Mutating a minibinder against a Cryptosporidium translocase subunit

The target was a mitochondrial import inner membrane translocase subunit from Cryptosporidium, possibly a single domain of it.

Target sequence: MTKLEKEEDSTIKEVQTILKTAVTQIMNNEVRKVCFEQCFQSKKSHSPLNRFDHQCLSRCMDKMFHAHSIVEQATIEKVKDLGSSENVQNI

Starting binder sequence: MSDRLLALVDEFKSKLSKLKEALSMNREEIVEEVREELRKDEEEEGGDEDDERDEPIARAYVDIYLEMMAMAIEILEALRSLLKAFRRRRR

Computed backbone of the complex, before any changes:
């Protein structure tokens, strides 16, 4: 493997890492927005978060993280149904 | 140099596009799978109100996931265009 090919392979890995980090950060912000909307729909008060508020947000965030793994696995299975006969993992 | 890296970027973009297409074509089925799995977790917790919130949470997460994949694909297309521009400047 040539020196240039090693640089190109390293570059694509770096691109993948940067993209994953940026996407994850943006995704987490969107998840927080949804959970706030779910838990504070009718509340216009600026009062400190009570125990109920903390529990609602925690459960919502836990459900979102669980949904991530479910979506990831289900999507991989559907890619196989699109006509790929290989049983290799995707990215 | 640019031909190999361009091919690696195209391969990565293609894999993400297949994942996004699979999720988009099966959106409602995957939303239902997420809702069902979230319900199973809640059976240990006994939360009736959680059942009513599972469907909006599942749908919101699937849509966030789709948006993030679309963003990643657009970033890779921009990178592909830049690499093509660099290739033309190396005569």
């Amino acid at each position: 493997m040539t020196k240039l090919e090693k640089e190109e392979d390293s570059t694509i890995k770096e691109v993948q890492t940067i993209l994953k980090t940026a996407v994850t950060q943006i995704m987490n912000n969107e998840v927080r927005k949804v959970c706030f909307e779910q838990c504070f729909q009718s509340k216009k008060s600026h009062s400190p978060l009570n125990r109920f508020d903390h529990q609602c947000l925690s459960r919502c965030m836990d459900k979102m993280f669980h949904a991530h793994s479910i979506v990831e696995q289900a999507t991989i299975e559907k890619v196989k149904d699109l006509g790929s006969s290989e049983n290799v993992q995707n990215i | 140099m640019s031909d190999r890296l361009l091919a690696l970027v195209d391969e990565f973009k293609s894999k993400l596009s297949k994942l996004k297409e699979a999720l988009s074509m099966n959106r409602e089925e995957i939303v239902e799978e997420v809702r069902e799995e979230l319900r199973k977790d809640e059976e240990e917790e006994g939360g009736d109100e959680d059942d009513e919130r599972d469907e909006p949470i599942a749908r919101a997460y699937v849509d966030i996931y789709l948006e993030m994949m679309a963003m990643a694909i657009e970033i890779l297309e921009a990178l592909r265009s830049l690499l093509k521009a660099f290739r033309r400047r190396r005569r």

All structures and effects on binding were computed predictions, not measurements.

Honestly, the M69Y mutant, M69→Y, looked like a step backward in predicted binding. M69, on the binder's second helix, had no steady partner, and tyrosine only grazed target T75. Elsewhere, binder Y65 gained a hydrogen bond to target H68, while binder D50 lost its salt bridge to target K63. These mixed changes gave no clear cause, and the parent sequence was kept.

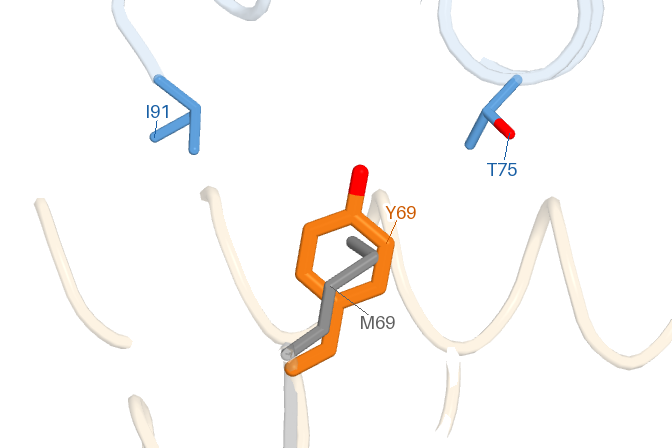
M69→Y near target T75 and I91, with the old side chain gray, the new one orange and target residues blue. Dashes in these pictures mark polar contacts in a single prediction; some don't hold up in repeat predictions, and the text doesn't count them.

Next came M68→P, predicted to bind far more loosely than the parent sequence. The methionine had lain against target V23, I26 and M27. Proline lost M27, and binder A60 and I64 lost target V34 and V31, respectively. Proline lacks a backbone amide hydrogen, so it may have disturbed the second helix as well. It was discarded.

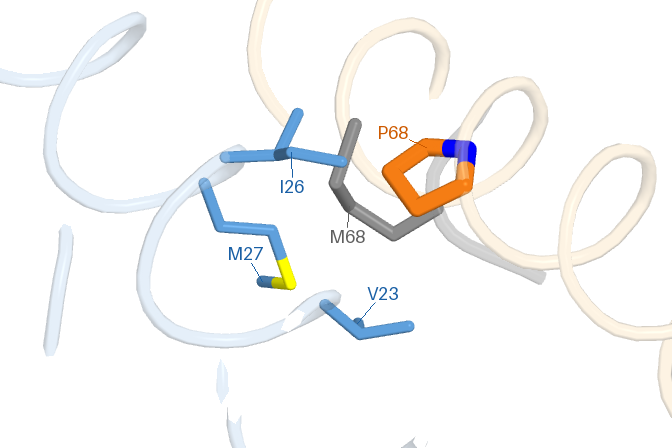
M68→P with target V23, I26 and M27.

Taken on its own, L79→I appeared binding-neutral in the prediction and was not kept. Leucine, late in the second helix, had rested on target V15, which isoleucine only brushed. Close packing there seemed to matter little.

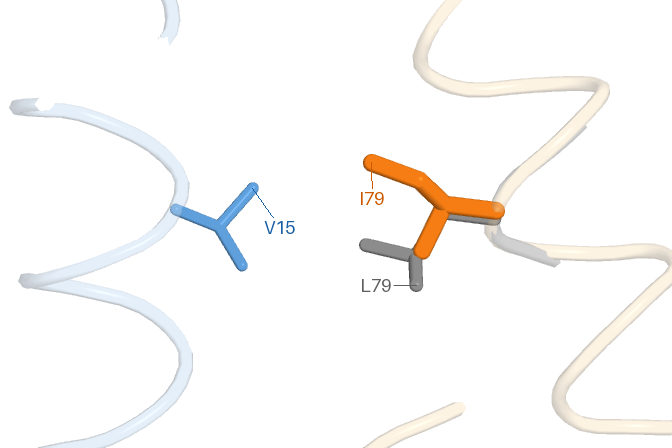
L79→I beside target V15.

Y61→A on the binder: predicted binding went up against the parent sequence. This second-helix tyrosine had touched target M27, V31, M64, A67 and V71 and hydrogen-bonded to H68, whereas alanine reached only A67. However, binder V62 now met target V71, binder Y65 met target H68, and binder L19 met target I76. Removing the bulky ring may have let the surrounding helices settle together. This mutant became the parent sequence.

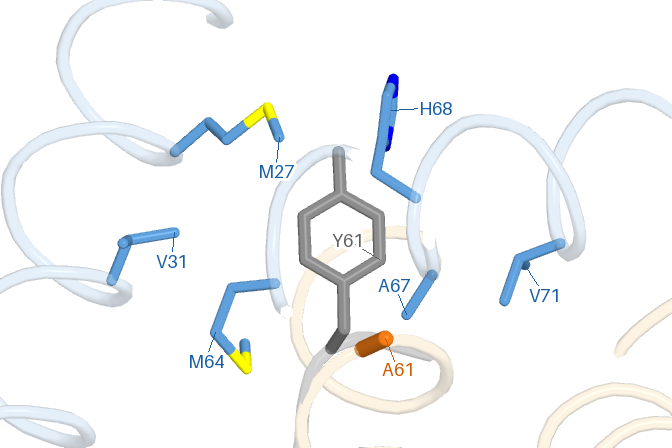
Y61→A among target M27, V31, M64, A67, H68 and V71.

The E43→P mutant honestly looked like a wash in the prediction. Neither residue at this first-helix position held a steady target contact, which may explain why even proline was tolerated. The parent sequence stayed.

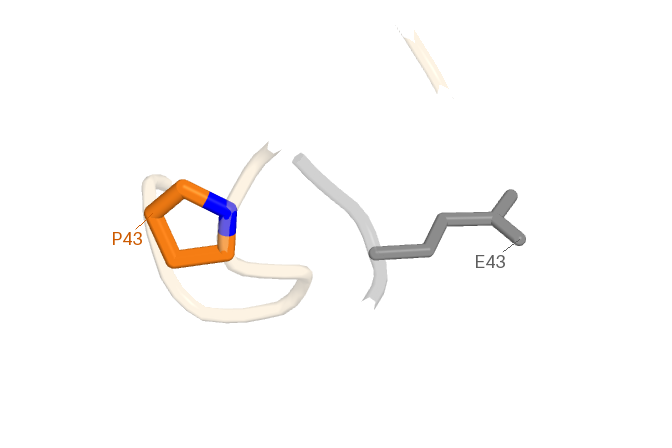
E43→P, with the old binder laid onto the new pose and no target residue near enough to draw.

With K18→A under evaluation, predicted binding was about as tight as for the parent sequence. Both side chains only skimmed target V79 from the first helix, so the lysine's length and charge seemed dispensable. The mutation was not adopted.

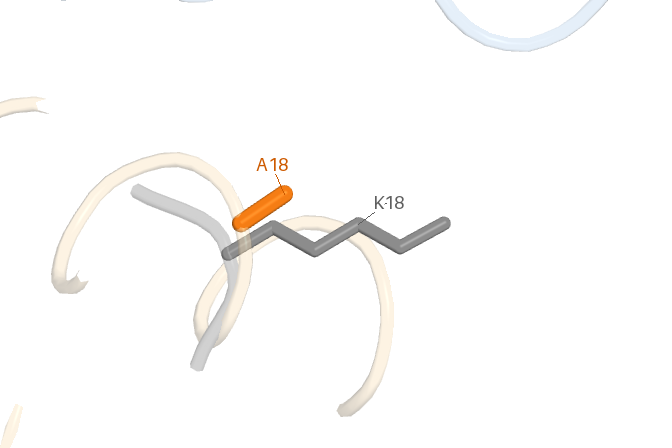
K18→A, with no target residue near enough to draw.

Taken together, L19→M + K20→L + V34→T appeared neutral for predicted binding and were set aside. On the first helix, methionine at 19 kept target T75 and V79 but lost I76, while position 20 stayed out of contact. Threonine at 34 retained target A67, I70 and V71, plausibly because it shares valine's branched shape.

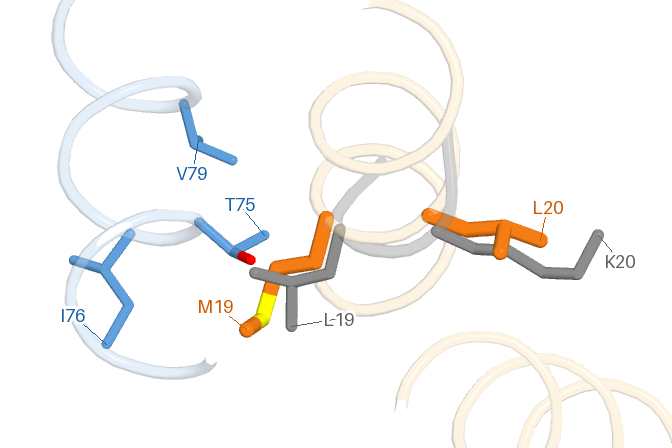
L19→M + K20→L with target T75, I76 and V79.

E29→D + I57→W + M68→V on the binder: predicted binding fell far below that of the parent sequence. The shorter aspartate lost the salt bridge to target K78. Tryptophan gave up target M64 and hydrogen-bonded to target Q38. Valine kept target V23 and M27 but missed I26 and H68, both reached by the parent's methionine. A short, branched side chain may fit that patch poorly, though no mutation was isolated. None was kept.

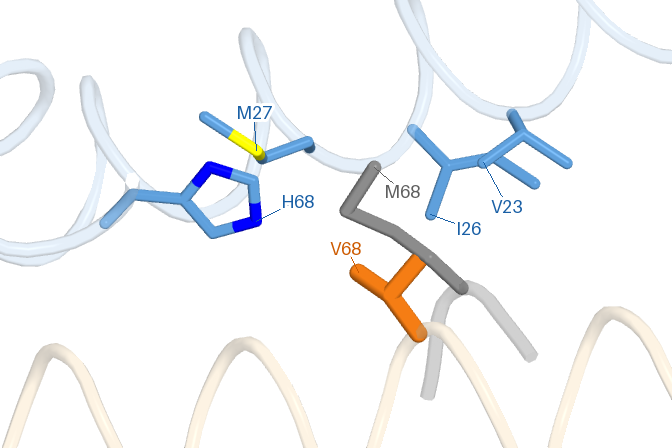
M68→V with target V23, I26, M27 and H68.

Honestly, D54→W + I57→W + M68→I looked like a large step backward in predicted binding. Tryptophan at 54 replaced a salt bridge to target K63 with simple packing, and tryptophan at 57 again left target M64 and bonded to Q38. Isoleucine kept target V23, I26 and M27 but lost H68. Bulk early in the second helix, the missing methionine, or both could have been responsible. The mutant was dropped.

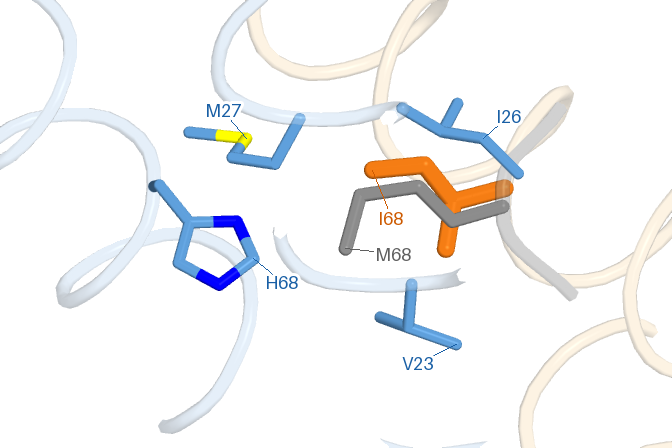
M68→I with target V23, I26, M27 and H68.

It was E33→Y + E49→Q + Y65→F that came next, with predicted binding about level with the parent sequence, which was retained. Tyrosine at 33 removed a negative charge near target E77 and lay against I70 and A74, while the loop glutamine grazed target R59. Phenylalanine at 65 preserved the contacts with target H68, V71, E72 and T75, suggesting that the ring mattered more than its hydroxyl.

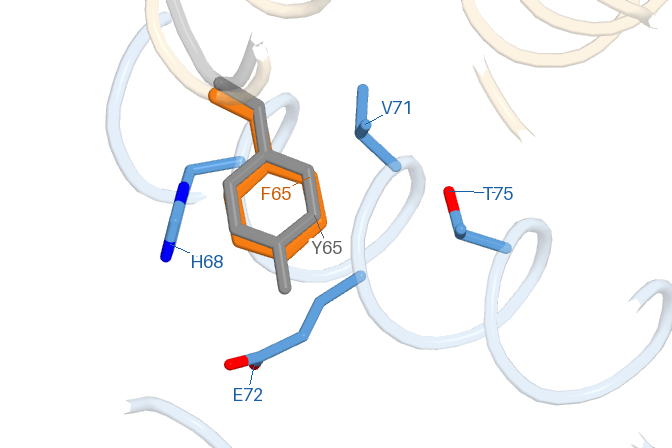
Y65→F against target H68, V71, E72 and T75.

Taken as a set, A22→L + A61→P + Y65→W appeared to disfavor predicted binding strongly. Position 22 switched from target K78 to L82. Proline added contact with target M27 and H68, and tryptophan hydrogen-bonded to target H68 but lost T75. A proline one turn from a larger ring may have strained the second helix, although the effects could not be separated. The set was rejected.

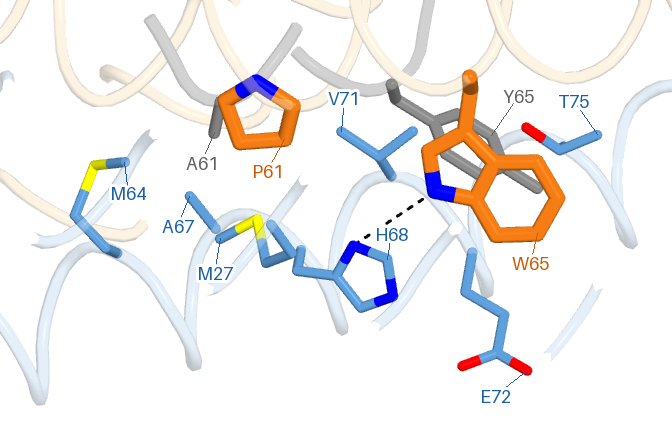
A61→P + Y65→W with target M27, A67, H68, V71, E72 and T75.

L19→Q + V34→W + M68→L on the binder: computed binding was down sharply, and the parent sequence stayed. Glutamine placed a polar group beside target V79 and lost I76. Tryptophan traded target V71 for K63, while binder L38 and D41 both lost target H66, perhaps through crowding. Leucine, like isoleucine before it, kept target V23, I26 and M27 but missed H68.

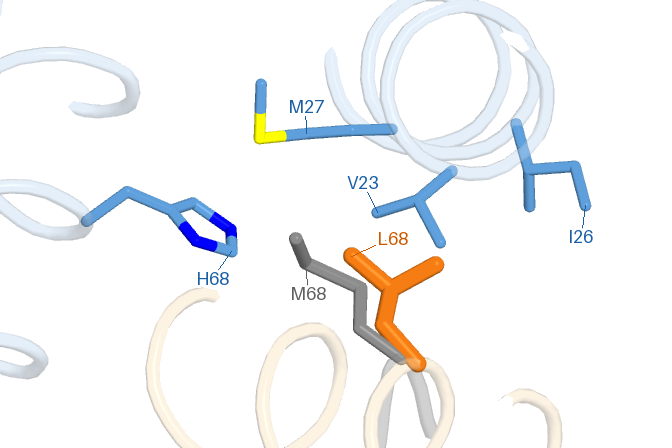
M68→L with target V23, I26, M27 and H68.

Frankly, L8→A + E29→N + I75→M looked like a wash in predicted binding and was not carried forward. Alanine still touched target I12, and methionine added target A22 to the existing contact with L19. Asparagine abandoned the salt bridge to target K78, so that bridge was either minor or compensated for.

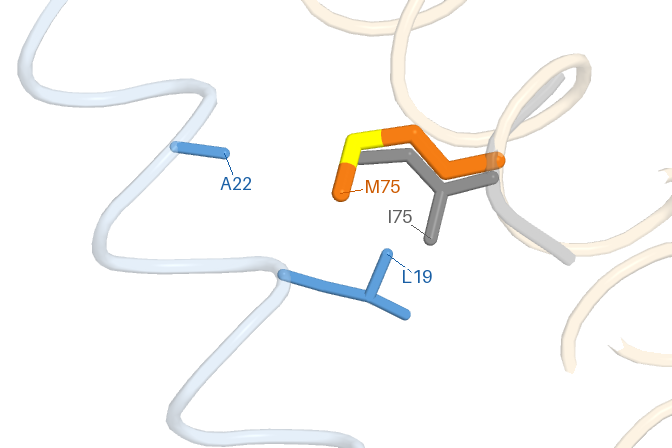
I75→M beside target L19 and A22.

The next mutation evaluated was L23→K, which gave a looser predicted binder than the parent sequence. Leucine, on the first helix, had rested against target V71. Lysine instead hydrogen-bonded to the backbone of target V71 and A74, while binder L19 lost target T75 and I76, and binder V62 lost target V71. The new bonds probably did not repay placing a charge in a hydrophobic cluster. Leucine was retained.

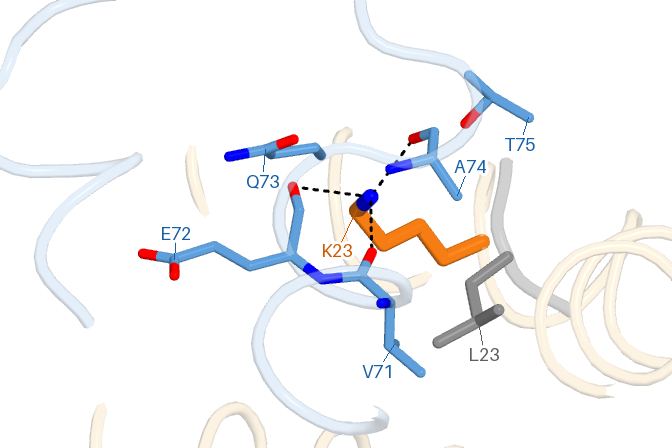
L23→K alongside target V71 through T75.

Taken together, M1→G + L8→Y + D54→N appeared to favor binding in the prediction. Glycine gave up the terminal methionine's contacts with target L4 and E8. Tyrosine, on the first helix, kept target I12 and extended to Q16, adding packing and a hydrogen bond. Asparagine held target K63 by a hydrogen bond in place of a salt bridge. The tyrosine was a plausible contributor, but it was not tested alone. This mutant became the parent sequence.

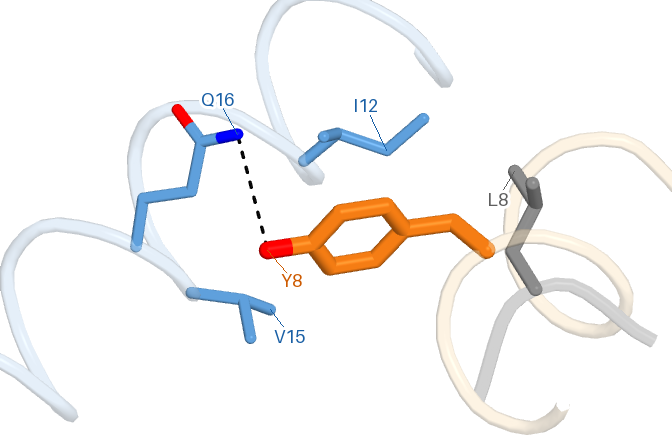
L8→Y with target I12, V15 and Q16.

S2→H + R4→L + N26→Q on the binder: predicted binding went down against the parent sequence. Histidine lost serine's faint touch on target E8. Leucine kept target E8 but lost the arginine's packing with E5 and salt bridge to D9. Glutamine added a hydrogen bond to target K78. Removing a positive charge beside an acidic stretch may have outweighed that gain, and the mutant was dropped.

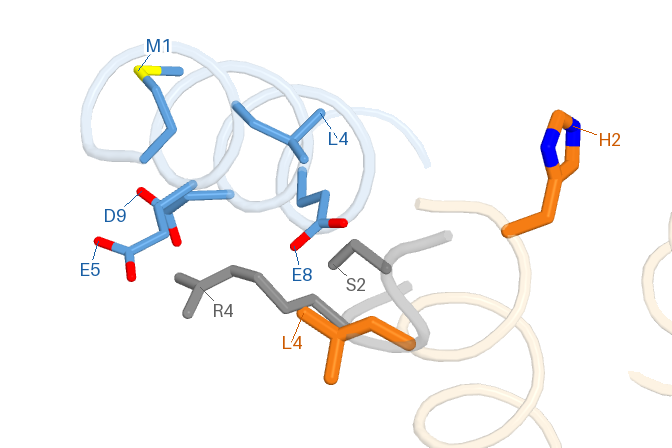
S2→H + R4→L near target M1, L4, E5, E8 and D9.

Honestly, Y8→N + A61→K + M69→L looked like a long step backward in predicted binding. Asparagine lost target I12 and Q16, and binder R4 came away from target E5, E8 and D9. Lysine brought length and charge against target A67, H68 and V71, where trimming to alanine had helped. Position 69 remained out of contact, so the other two mutations seemed likelier causes. None was kept.

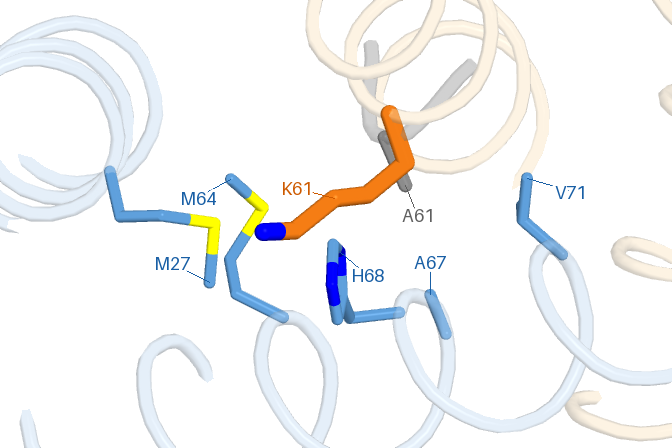
A61→K among target M27, M64, A67, H68 and V71.

The best design overall carried M1→G + L8→Y + D54→N + Y61→A. It was predicted to bind far better than the starting binder, with a confidently modelled interface.

Final binder sequence: GSDRLLAYVDEFKSKLSKLKEALSMNREEIVEEVREELRKDEEEEGGDEDDERNEPIARAAVDIYLEMMAMAIEILEALRSLLKAFRRRRR

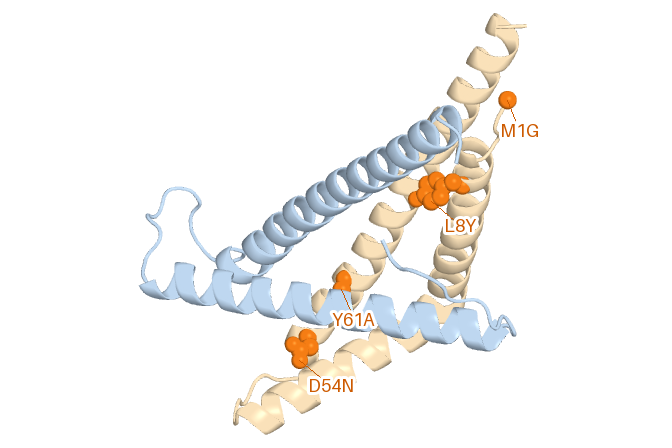
The final complex, with the target pale blue, the binder pale orange and side chains that differ from the start as orange spheres.

For this target, the predictions favored two binder helices presenting a closely fitted, mostly hydrophobic face. The clearest preference was for a small residue at binder position 61, opposite target A67, where alanine beat a tyrosine with more extensive contacts. Nearby, the favored design had an aromatic ring at 65 against target H68 and V71, and a flexible methionine at 68 across target V23, I26, M27 and H68. Every mutant replacing that methionine fared far worse in prediction, though only proline was tested alone. Nonpolar binder residues at 19 and 23 covered target V71, T75, I76 and V79, and a compact one at 34 met target A67 and I70.

Around that face, the predictions favored a design with binder R4 beside target D9, binder Y8 spanning target I12 and Q16, and a polar residue at binder 54 facing target K63, all inferred from combined mutations. They argued against lysine at binder 23, proline at 68, and tyrosine at 61 or 69. With less certainty, they also discouraged tryptophan at binder 34, 54, 57 or 65, and proline or lysine at 61.